Designing a minibinder against a STAS domain

The target is a STAS domain-containing protein from Streptosporangiaceae.

Target sequence: MTLRHDSASEPDDATAADVTDAILYADRQLRLTYRPRPGAALIQLIGEVDSTNRPALAETLTRAGHDGDLLLIDLRHLCFVDAGGMRLLAQLCQAGTARVVNVPPYLRRLAELLDLPLCDGAPVVPTAAPIDAPDAG

Starting binder, 88 residues: DIEDLIDILIELILAILGNVFDDEEEKEEYIERVEKKLERHGPKSKKAIKLFQYLLSNEEFKNVKFSNLEDLKFVLNKIIDEIKKALQ

Every structure and every effect on binding described here comes from computation, not experiment.

We begin with D7->N. In the binder's first helix, D7 forms salt bridges with the target's R54 and R87 and rests against D82 and A83. The predicted verdict is an equivalent binder, so the starting sequence remains our working design. N7 keeps the packing and a backbone hydrogen bond to A83, and trades the salt bridges for a hydrogen bond to R87. Removing the charge also ends repulsion from the target's D82, which may offset the loss.

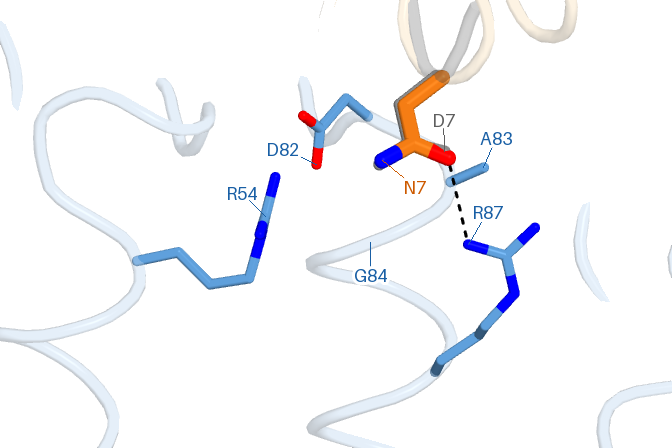
The binder's D7->N near the target's R54, D82, A83 and R87, with the old side chain gray, the new one orange and target residues blue. The close-ups each come from a single predicted structure, whose polar contacts are dashed; a bond that most other predictions lack is treated as absent in the text.

Next is D22->E + L69->F + K73->I. The binder's loop residue D22 pairs with the target's R109. In helix 5, L69 and K73 lie against the target's L113, and K73 also pairs with D115. Interaction is predicted to be disfavored, and we keep the working design. F69 touches E112 and L113, but I73 retains only L113 and E22 finds no stable partner. The lost salt bridges are a plausible cause, though the mutations cannot be separated.

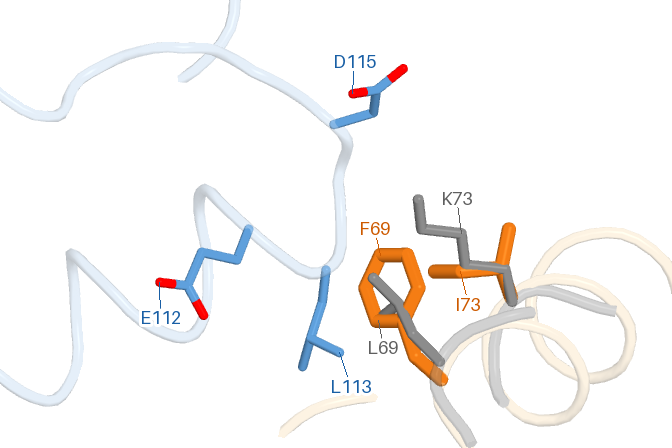
L69->F and K73->I beside the target's E112, L113 and D115.

Consider L14->A + A15->T, in helix 1. The binder's L14 sits against the target's L110, L113 and L114, while A15 has no lasting contact. Predicted affinity increases, and this mutant becomes the working design. A14 touches only L114, T15 grazes L110, and the binder's L76 now reaches L113, while some packing elsewhere disappears. A smaller residue at 14 might let the surfaces settle differently, but the contacts do not clearly explain the gain.

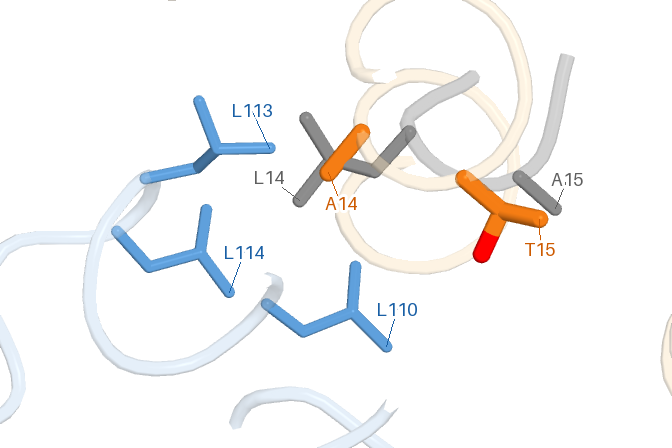
L14->A and A15->T beside the target's L110, L113 and L114.

D7->N now returns in this new background, where D7 still pairs with the target's R54 and R87. It probably makes no difference to predicted binding, and is not kept. N7 holds its contacts with D82 and A83, this time without a hydrogen bond to R87. Again, attraction to the arginines and repulsion from D82 may roughly cancel.

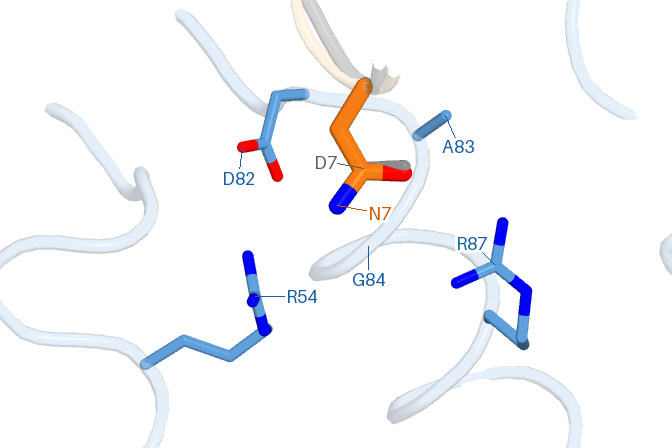
D7->N among the target's R54, D82, A83, G84 and R87.

R40->D reverses a charge in helix 2, where the binder's R40 forms a salt bridge with the target's D50. The mutation is computed to be unfavorable for binding, so R40 stays. D40 makes no persistent contact, and the binder's A14 also leaves the target's L114. An acid cannot replace arginine as a partner for D50 and would tend to repel it, which likely accounts for the decline.

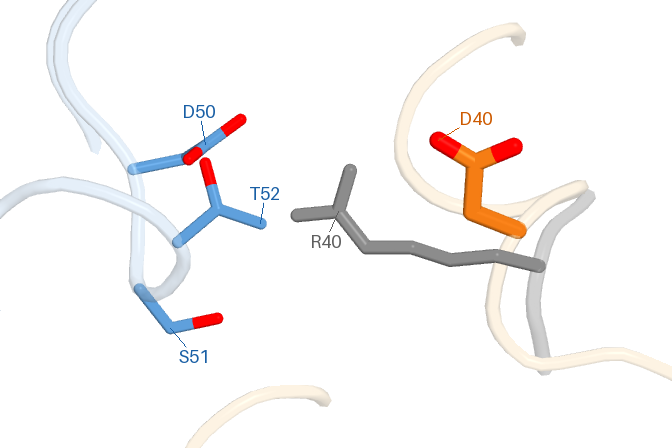
R40->D near the target's D50, S51 and T52.

D7->Y + I10->F + A14->L puts larger side chains along helix 1. In the working design, D7 pairs with the target's arginines, I10 touches A83 and L114, and A14 touches L114. The modelled interaction loses a great deal of strength, and the mutant is dropped. L14 reaches the target's L110 and L114, but F10 keeps only L114, Y7 has no stable partner, and the binder's D4 stops packing against S51. The added bulk may keep the helix from seating closely.

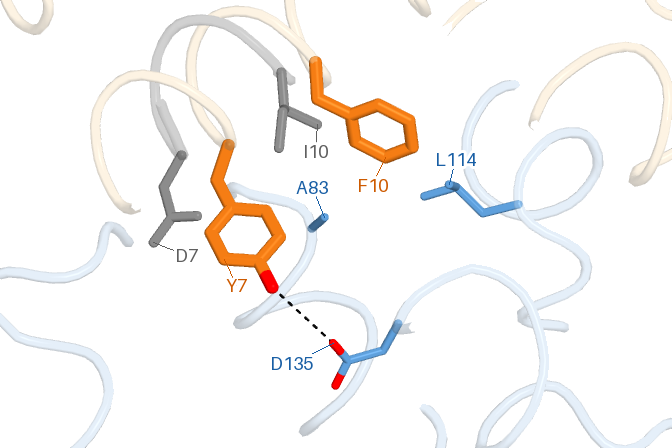
D7->Y and I10->F with the target's A83, L114 and D135, the old binder superimposed on the new pose.

F21->V alters a binder loop residue whose ring lies against the target's Y106. The predicted verdict is a severely impaired binder, and F21 stays. The mutant cannot be placed on the target with confidence, so we have no new contacts to read. Valine is hydrophobic but short and branched, and probably cannot replace the ring against Y106 or support the loop in the same way.

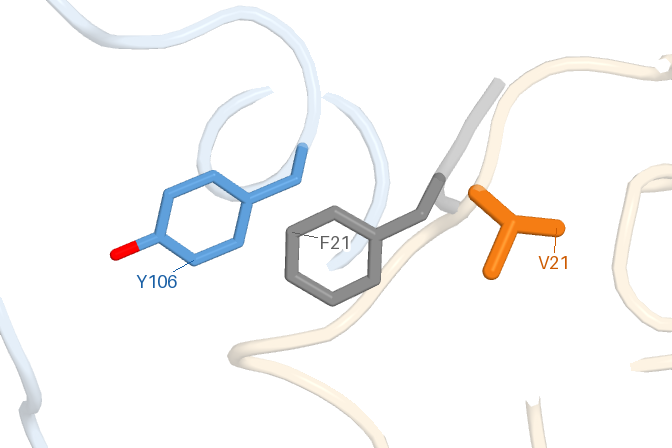
F21->V beside the target's Y106, with the mutant superimposed on the earlier design's pose.

I10->K introduces a charge where the binder's helix 1 touches the target's A83 and L114. Interaction is expected to be essentially unaffected, and the working design stands. K10 only brushes L114, and the binder's D7 loses its salt bridge to R54. Meanwhile the binder's Y30 gains contacts with the target's V81 and L110, and L69 regains L113. These gains may compensate, suggesting that isoleucine is not essential here.

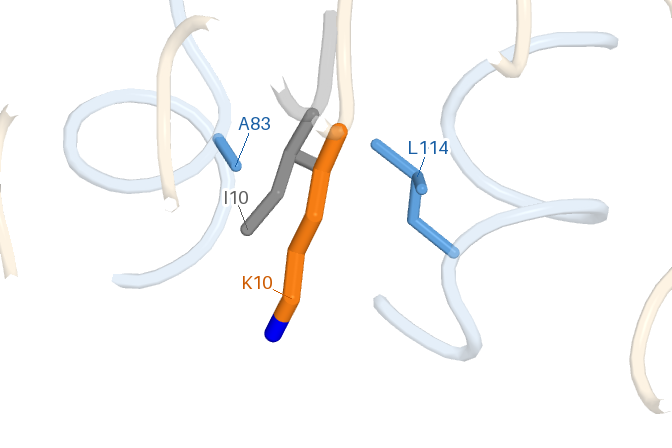
I10->K near the target's A83 and L114.

In G18->A + K73->A, the binder's loop glycine lies just within reach of the target's R109 and L113, while K73 rests on L113 and pairs with D115. Predicted affinity falls sharply, and neither mutation is kept. No reliable bound arrangement emerges. Alanine at 73 cannot form the salt bridge, and alanine at 18 may restrict a loop that needs glycine's flexibility. Either or both could be responsible.

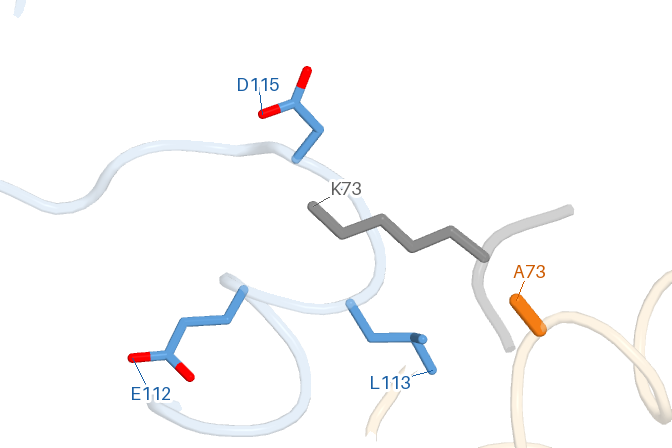
K73->A beside the target's E112, L113 and D115.

D4->H changes a residue near the start of helix 1 that hydrogen-bonds to the target's S51, packs against it and sits close to the like-charged D82. The mutation probably impairs modelled binding, so D4 remains. H4 preserves both interactions with S51 and removes the repulsion, which leaves the local contacts unable to explain the result. Losses appear elsewhere, including the hydrogen bond from the binder's E11 to the target's A83 backbone and the packing of L76 against L113.

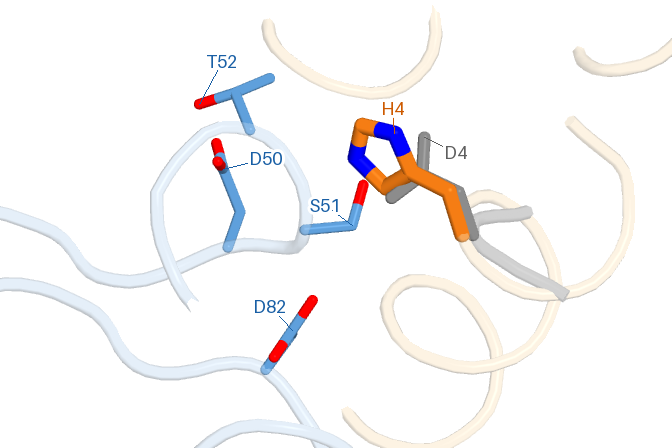
D4->H near the target's D50, S51, T52 and D82.

D7->N + Y30->N + R33->L combines the familiar mutation beside the target's arginines with changes in helix 2. There, Y30 lies against the target's F80 and Y106, and R33 pairs with E48 and touches C79. The combination is predicted to be strongly unfavorable for binding and is discarded. Its position on the target is uncertain. Since D7->N alone was neutral, suspicion falls on losing the ring at 30, the positive charge at 33, or both.

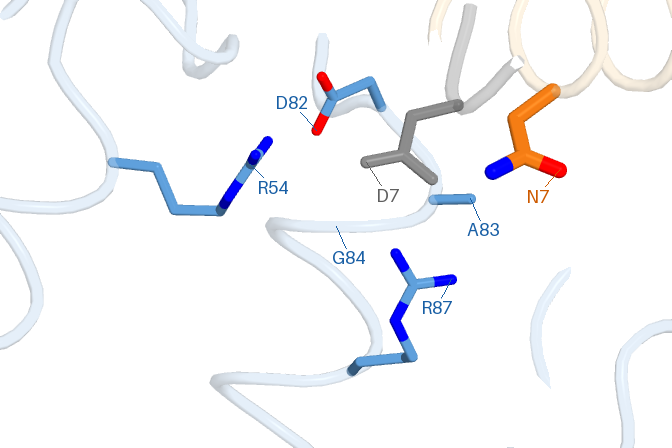
D7->N near the target's R54, D82, A83 and R87, with the mutant overlaid on the earlier design's pose.

I10->H + Y30->D + K73->R spans three binder helices. I10 touches the target's A83 and L114, Y30 meets F80 and Y106, and K73 contacts L113 and D115. The computed interaction is far weaker than that of the working design, which we retain. Again there is no trustworthy model of the complex. Position 10 has tolerated lysine, and arginine conserves the charge at 73, so an acid facing the target's aromatic rings is the leading suspect, though it is not tested alone.

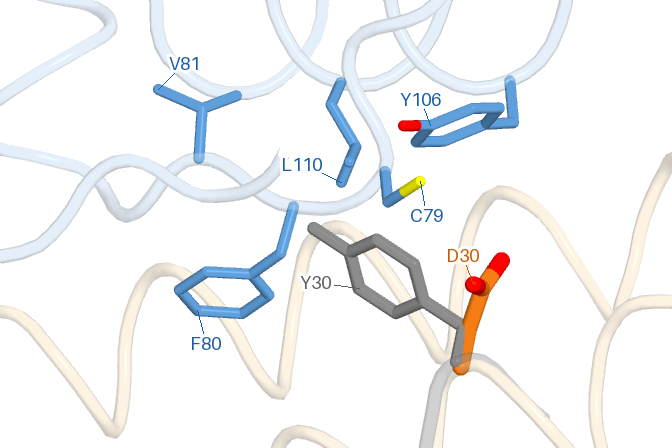
Y30->D near the target's F80, V81, Y106 and L110, with the mutant overlaid on the earlier design's pose.

Now take A14->L + G18->N + R33->Y. The binder's A14 touches the target's L114, G18 skims R109 and L113, and R33 pairs with E48. The predicted verdict is a much poorer binder, and nothing is carried forward. The mutant has no dependable placement. It restores bulk at 14, replaces the loop glycine and removes the charge facing E48. Each of these has featured in an earlier large loss, but always alongside other mutations.

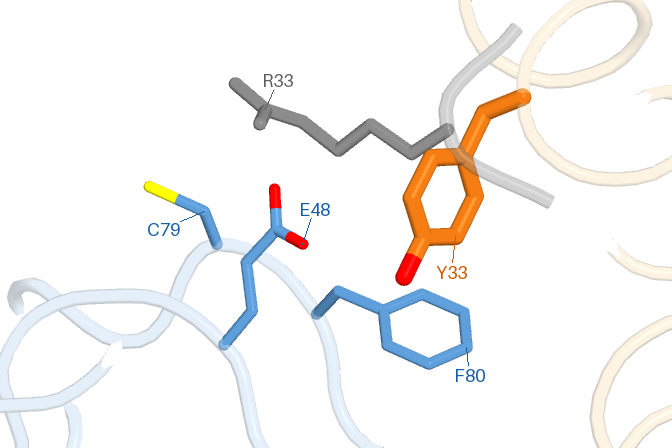
R33->Y beside the target's E48, C79 and F80, with the mutant superimposed on the earlier design's pose.

R33->K + R40->D + K73->Y changes binder residues that pair with the target's E48, D50 and D115, respectively. Interaction is predicted to be heavily disfavored, and the working design is unchanged. K33 hydrogen-bonds to the backbone of C79 and touches F80 instead of pairing with E48, while D40 and Y73 make no lasting contact. A new salt bridge from the binder's D4 to the target's R54 apparently cannot make up for this. R40->D was already costly alone, and the other lost pairs probably add to the cost.

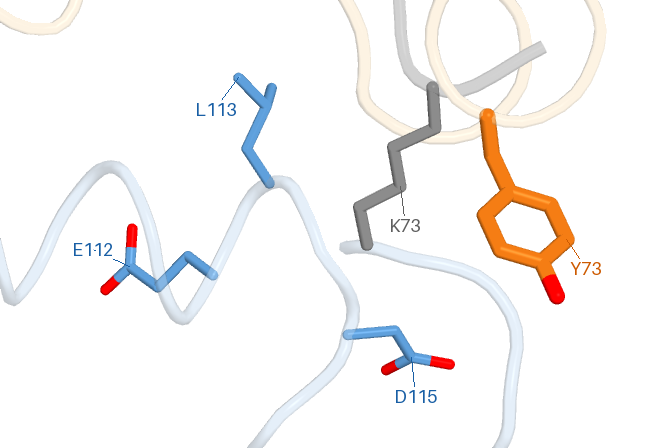
K73->Y beside the target's E112, L113 and D115.

I8->L swaps isomers in helix 1, where the binder's I8 only just reaches the target's D82. Predicted affinity rises, and this mutant becomes the working design. L8 packs against the target's F80, as the binder's E11 now does too, and Y30 gains a hydrogen bond to the V81 backbone, although a few other contacts lapse. Leucine branches farther from the backbone than isoleucine, which likely helps it reach the F80 ring. It also tends to favor helices.

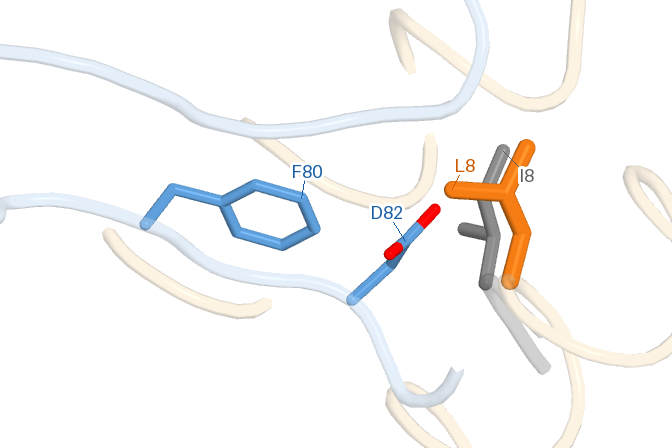
I8->L beside the target's F80 and D82.

D7->N + Y30->F + R33->K looks conservative. The binder's D7 pairs with the target's R54 and R87, Y30 touches F80, Y106 and L110 and hydrogen-bonds to V81, and R33 pairs with E48 and touches F80. The combination probably impairs modelled binding severely, and we set it aside. The binder shifts on the target, none of the new residues holds a stable contact, and L8 leaves F80. Several modest changes to polar interactions may together unseat it, but we cannot assign the effect to any one.

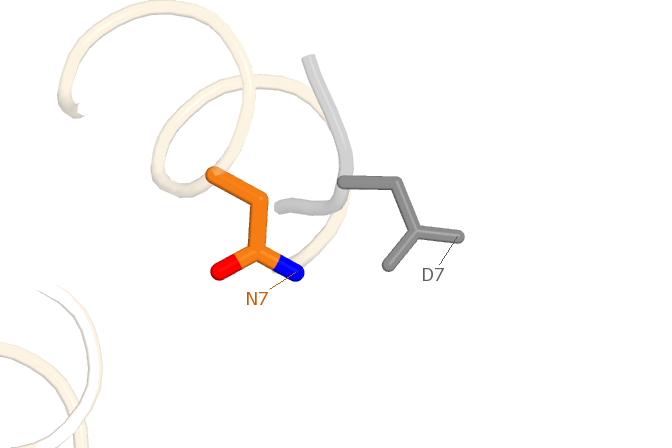
D7->N, with the old binder superimposed on the new pose and no target residue near enough to draw.

E11->I + Y30->F + V34->A changes binder residues that all touch the target's F80. E11 also contacts D82 and hydrogen-bonds to the A83 backbone, while Y30 hydrogen-bonds to V81. The combination is computed to be favorable for binding and becomes the working design. Both hydrogen bonds go, but I11 packs against F80, D82 and L110, F30 keeps F80 and Y106, and A34 still touches F80. The binder's K37 gains a hydrogen bond to the target's Q29. Replacing an acid next to D82 with a hydrophobic side chain plausibly helps, though no mutation is isolated. Y30->F has now appeared with opposite outcomes, so its effect must be read in context.

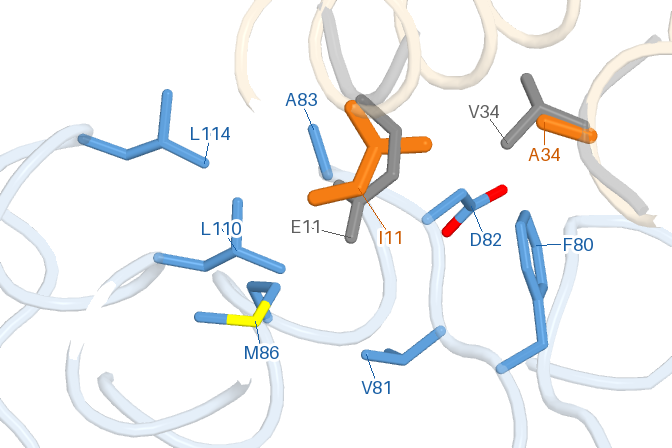
E11->I and V34->A near the target's F80, V81, D82, A83 and L110.

V64->A shortens a residue in the binder's helix 4 that has no regular contact with the target. The predicted interaction keeps about the same strength, so V64 stays. A64 makes no lasting contact either, although the binder's A14 picks up the target's L114. A neutral result fits a position away from the interface.

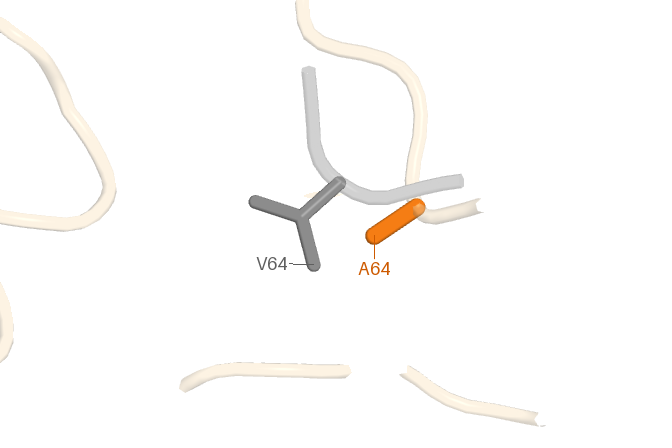
V64->A, with no target residue close enough to be shown.

The best design overall carries I8->L + E11->I + L14->A + A15->T + Y30->F + V34->A. It is predicted to bind far better than the starting sequence, and its interface is modelled with confidence.

Final sequence: DIEDLIDLLIILIATILGNVFDDEEEKEEFIERAEKKLERHGPKSKKAIKLFQYLLSNEEFKNVKFSNLEDLKFVLNKIIDEIKKALQ

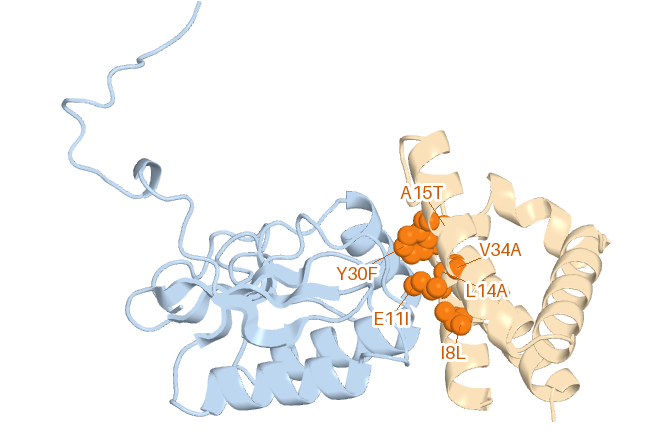
The final complex, with the target pale blue, the binder pale orange and side chains that differ from the start shown as orange spheres.

The predictions favor a hydrophobic center around the target's F80, Y106 and L110, covered by the binder's L8, I11, V20, F21, F30 and A34. Single mutations give the firmest support to leucine at 8 and the aromatic ring at 21. Combined mutations suggest a hydrophobic residue at 11, a ring at 30, a small side chain at 14 and glycine at 18. The binder's L69, L72 and L76 extend the packing onto the target's L113.

Around this center, the predictions favor complementary charges. The binder's R33, K37 and R40 face the target's E48 and D50, K73 meets D115, and D22 meets R109, although only R40 was tested alone. Aspartate is preferred to histidine at binder position 4, while position 7 accepts aspartate or asparagine and position 10 tolerates lysine. The changes to avoid, by these predictions, are an acid facing the target's D50, a small or polar replacement for the rings that meet Y106, added bulk at several helix 1 positions together, and the loss of several salt bridges at once.